# Side-chain changes in a nanobody modelled against protein rep

Target, protein rep from Enterobacteriaceae: PDARWMFLTLTVRNCAIGELGEILNRMNAAFQRLKDRKEFRPVQGWIRTTEVTRSSDGSAHPHFHTLMMVPPSMLSGDGYVKHARWVELWRECLRVSYDPNVDVQAVKPRKP

Starting nanobody (VHH): QVQLVESGGGLVQPGGSLRLSCAASGFTFSSYIMTWVRQAPGKGPEWIATIATDGGTIYDDSTKGRFTISRDNAKNTLYLQMTSLKPEDTALYYCAKLDFKRGGDINFASDYRGPGTQVTVSS

The site comprised a sheet surface, including target W5, F7, L67, M69 and the Q44–E51 strand, and a loop around P109 and R110. The binder's CDR3 formed backbone hydrogen bonds with target W46 and R48, while CDR2 reached the loop. Numbering is sequential along each chain.

All structures and outcomes were computed rather than measured, with shifts in binding reflecting a prediction model's assessment of each interface. Each variant was built from, and compared with, the best design so far, called the reference.

## 1. D54R, G55V, G104L and F108Y

Combining D54R, G55V, G104L and F108Y gave a predicted loss. Binder L104 kept its backbone bonds and reached target I47, but binder I106 lost its packing there, and binder I58 left target P109. The other new side chains made little contact, and no single change could be blamed.

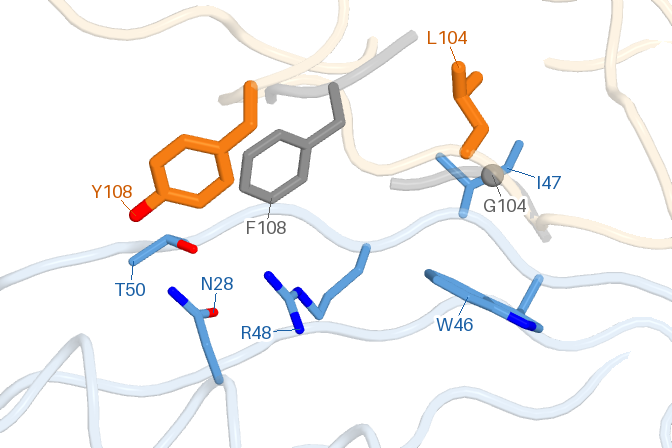
G104L and F108Y near target N28, W46, I47, R48 and T50, with old side chains gray, new ones orange and target residues blue. Dashes in these pictures mark polar contacts in a single prediction; the discussion ignores those that don't recur across predictions.

## 2. I106T

Predicted affinity fell with I106T. This CDR3 isoleucine had rested against target I47 and bonded to the backbone of target R48. The smaller, more polar threonine only grazed I47 and lost the bond, as did binder N107 with target T50, suggesting a loosened loop in this background.

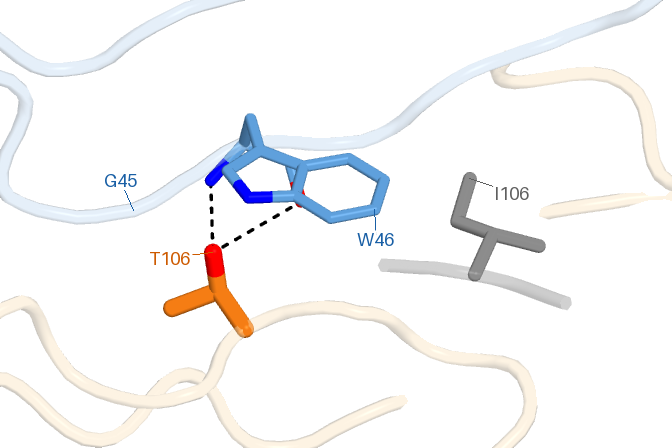
I106T near target G45 and W46, with the old binder overlaid on the new pose.

## 3. F108L

F108L was predicted to be harmless but no better, and was not kept. The CDR3 phenylalanine had only brushed target R48, and leucine made no lasting contact, so the ring probably contributed little.

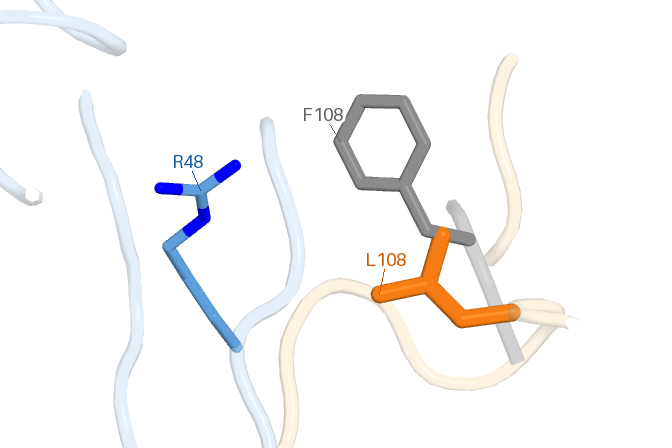
F108L beside target R48.

## 4. G56F

G56F, in CDR2, was expected to reduce affinity. Where glycine had skimmed the target loop, phenylalanine lay against target W5, V107, K108 and P109. However, binder T57 lost its backbone bond to target R110, and binder I58 and N107 lost contacts with target P109 and T50, respectively. The ring apparently displaced more useful interactions.

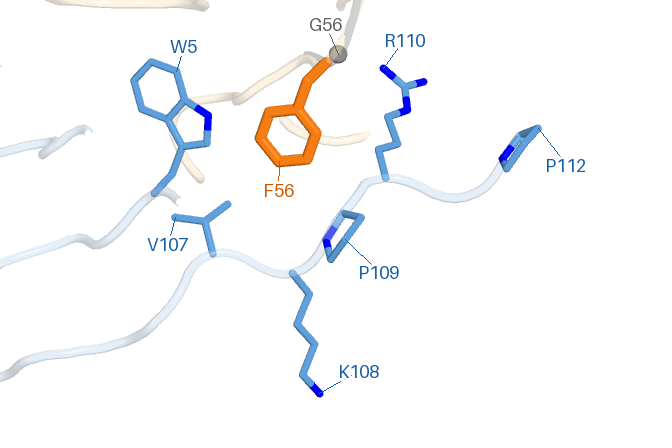
G56F among target W5, V107, K108, P109, R110 and P112.

## 5. G104F

G104F produced a predicted gain and became the reference. This CDR3 position retained its backbone bonds to target W46 and R48 and added packing against target I47. Covering that hydrophobic side chain without sacrificing other contacts plausibly helped. Leucine had also reached I47 in variant 1, but amid other changes and lost contacts.

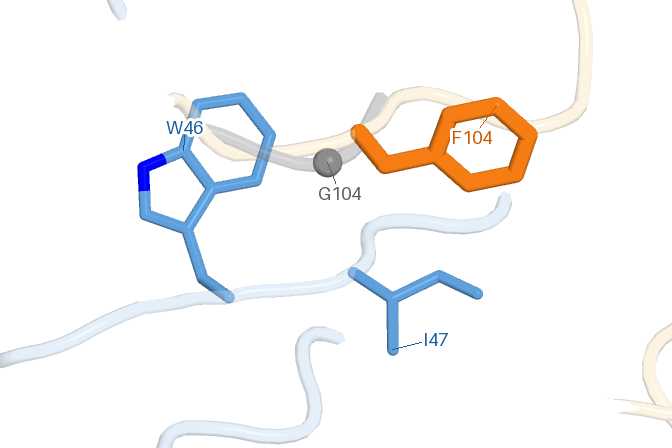
G104F beside target W46 and I47.

## 6. I106A

I106A was predicted to be harmful. Alanine kept both the backbone bond to target R48 and the contact with target T49, so the contacts did not explain the loss. The shorter side chain may have buried less surface.

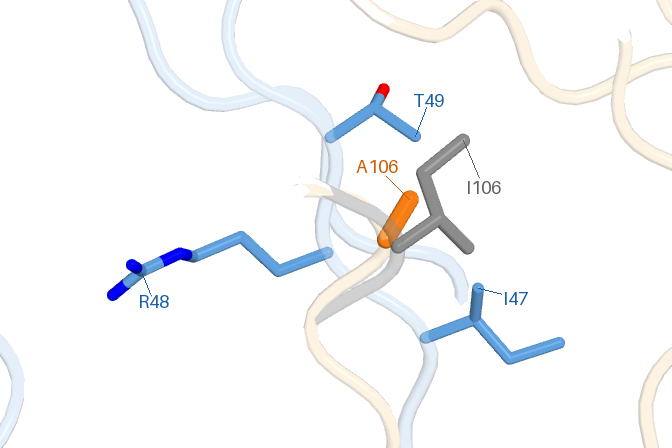
I106A beside target I47, R48 and T49.

## 7. K101P, F104G, I106A and N107D

A large predicted loss followed K101P, F104G, I106A and N107D. In the reference, the last three positions had engaged target W46 through T50. The variant could not be placed reliably, leaving its contacts unknown, although it reversed one favorable change and repeated an unfavorable one.

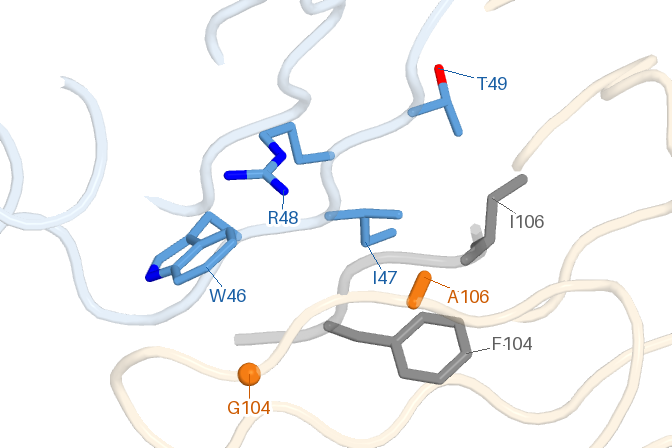
I106A and F104G with target W46, I47, R48 and T49.

## 8. R102K

R102K left predicted affinity essentially unchanged, and the reference stood. Both positively charged residues made only glancing contact with target W46. Binder W47 gained packing against target I47, without evident benefit.

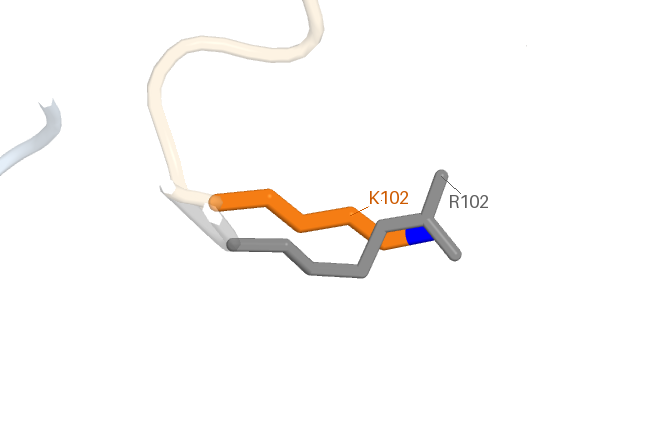
R102K, with no target residue near enough to draw.

## 9. T35P, A52L, R102K and I106T

With T35P, A52L, R102K and I106T, predicted affinity rose, and all four entered the reference. In CDR2, L52 nestled against target W5 and P109, where alanine had scarcely reached W5. Binder T106 gave up packing on target T49 but added a hydrogen bond to the backbone of target R48. Framework W47 gained contact with target I47 and a hydrogen bond with T49, while binder positions 35 and 102 stayed peripheral.

The gain could not be assigned to one change. I106T alone had been unfavorable in the starting design, so its effect may depend on its neighbors, or the other changes may have outweighed it.

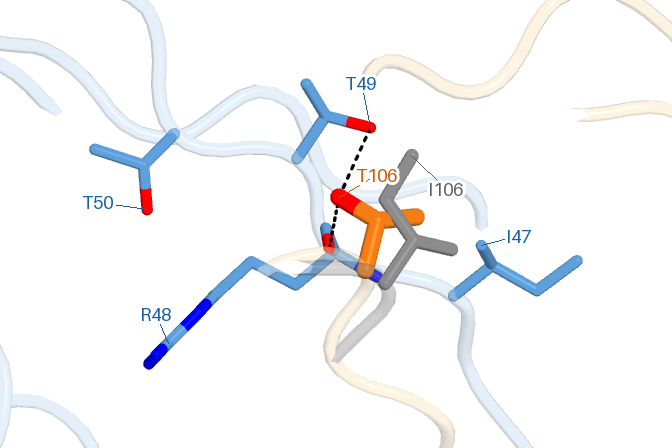
I106T beside target I47, R48, T49 and T50.

## 10. Y59F

Removing a CDR2 hydroxyl through Y59F lowered predicted affinity. Tyrosine had lightly touched target F7, and phenylalanine grazed target F7 and R110. These marginal contacts offered no clear explanation.

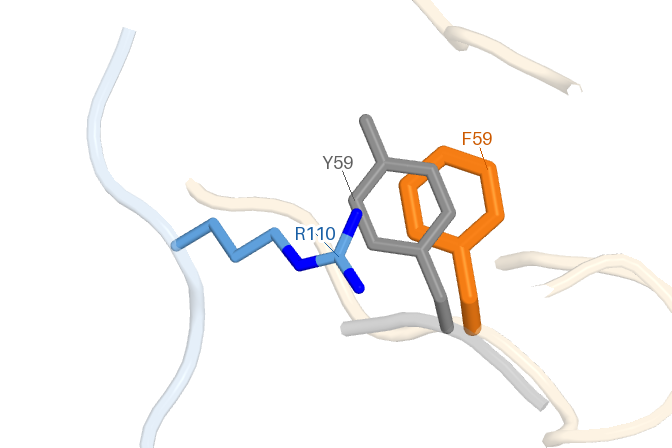
Y59F beside target R110.

## 11. F100L, K101G, F104W and D105N

Together, F100L, K101G, F104W and D105N were expected to reduce affinity. Binder F100 had spanned target W5, G45, W46, I47 and M69, whereas leucine held none of them. Neutral N105 lost the salt bridge to target R48, and binder W104 lacked the backbone bond to that residue. Any of these losses could have contributed.

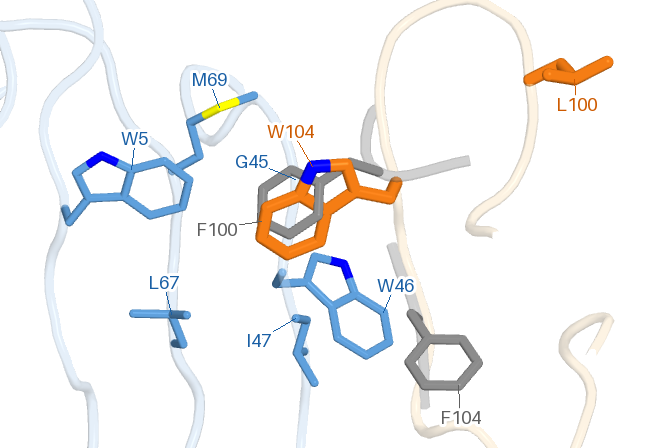
F100L and F104W near target W5, G45, W46, I47, L67 and M69, with the old binder overlaid on the new pose.

## 12. T57W

Predicted affinity fell sharply with T57W in CDR2. Tryptophan preserved the backbone bond to target R110 and added packing along target R110–P112, while binder Y59 gained a hydrogen bond to R110. Binder W47 lost its bond to target T49, perhaps reflecting a shifted fit, but the contacts did not readily explain so large a fall.

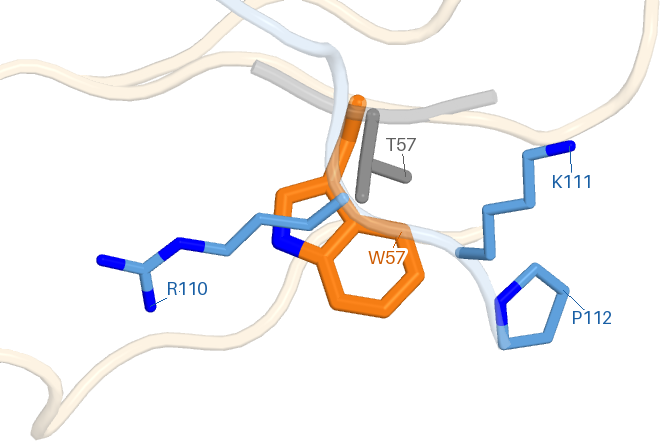
T57W beside target R110, K111 and P112.

## 13. G103D

G103D brought a predicted loss. Unlike glycine, aspartate formed a salt bridge with target K35 and pressed against target W46. Meanwhile, binder F100 lost its contact with target W5 and its backbone bond to W46, and binder I58 left target F7. The new charge pair apparently did not repay the disturbed hydrophobic packing.

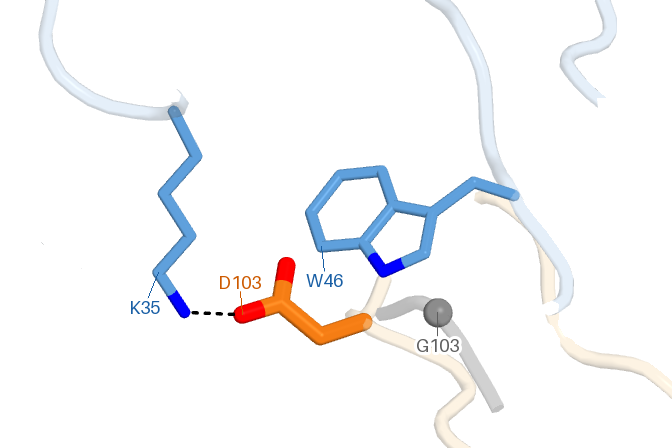
G103D beside target K35 and W46.

## 14. K101E, F104G, T106A and N107D

The combination of K101E, F104G, T106A and N107D was predicted to be very harmful. Backbone pairing at binder positions 104 and 106 survived, but the ring against target I47, the extra bond to target R48 and the bond to target T50 disappeared. Backbone pairing alone therefore seemed insufficient, although the added negative charge may also have mattered.

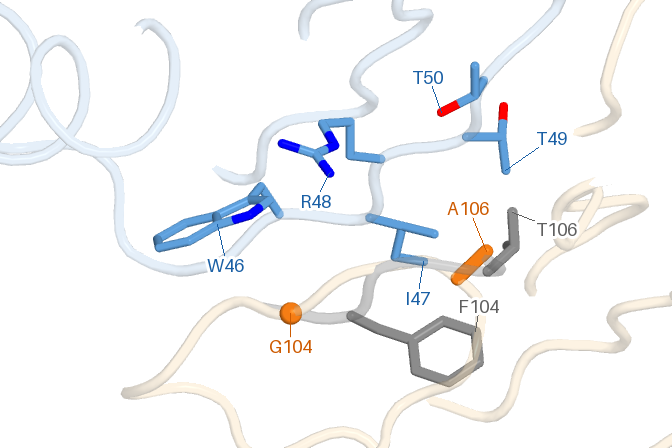
T106A and F104G along target W46–T50.

## 15. G55M, F100Y, G103I and D105Q

G55M, F100Y, G103I and D105Q jointly caused a large predicted loss. Binder Y100 retained only target M69 among its former partners, Q105 lost the salt bridge, and binder F104, T106 and N107 shed hydrogen bonds to the target strand. New contacts from binder M55 to target P112 and binder I103 to target G45 apparently could not compensate.

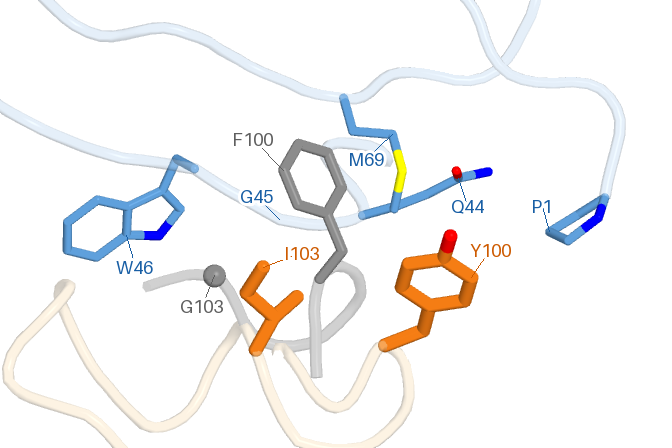
F100Y and G103I near target Q44, G45, W46 and M69, with the old binder overlaid on the new pose.

## 16. A109L

A109L was expected to enhance affinity and was retained. Neither residue at this CDR3 position made persistent target contact, suggesting an indirect effect on loop shape. A backbone bond to target W46 passed from binder F100 to K102, and binder T106 settled against target I47 as binder L98 and F104 withdrew from it.

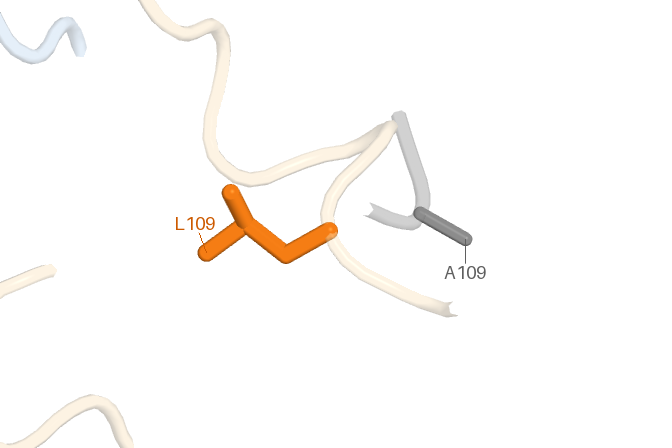
A109L, with no target residue near enough to draw.

## The final design and the target's preferences

Variant 16 was the best overall, carrying T35P, A52L, R102K, G104F, I106T and A109L. It showed a large predicted gain over the start and a confidently modelled interface.

Final sequence: QVQLVESGGGLVQPGGSLRLSCAASGFTFSSYIMPWVRQAPGKGPEWIATILTDGGTIYDDSTKGRFTISRDNAKNTLYLQMTSLKPEDTALYYCAKLDFKKGFDTNFLSDYRGPGTQVTVSS

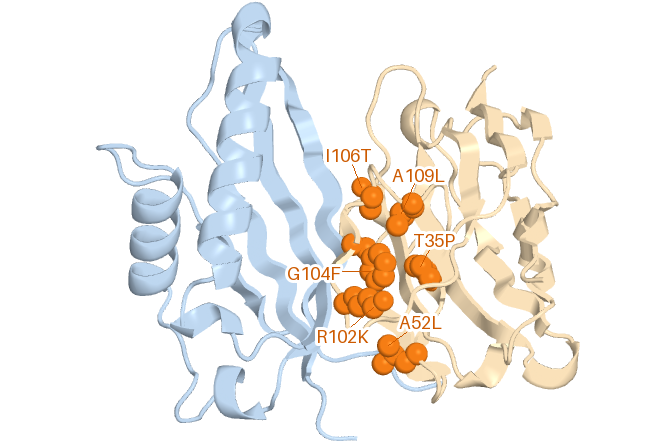
The final complex, with the target pale blue, the binder pale orange and side chains differing from the start as orange spheres.

The predictions favored hydrophobic cover over target W5, F7, I47, L67, M69 and P109, supplied by binder I33, W47, L52, I58 and F100. They also favored backbone pairing, from binder positions 102, 104 and 106 to target W46 and R48, and from binder T57 to target R110. An acidic binder D105 complemented target R48, although neither it nor F100 was changed alone.

Within the binder, single changes supported phenylalanine at 104, even though its packing did not persist, along with leucine at 109 and tyrosine at 59. Position 106 preferred isoleucine to alanine and accepted threonine only alongside other changes. The predictions disfavored bulky aromatics at 56 and 57, aspartate at 103, and combinations that stripped CDR3 side-chain contacts. Added contact was most promising when it preserved both the hydrophobic cover and the backbone pairing.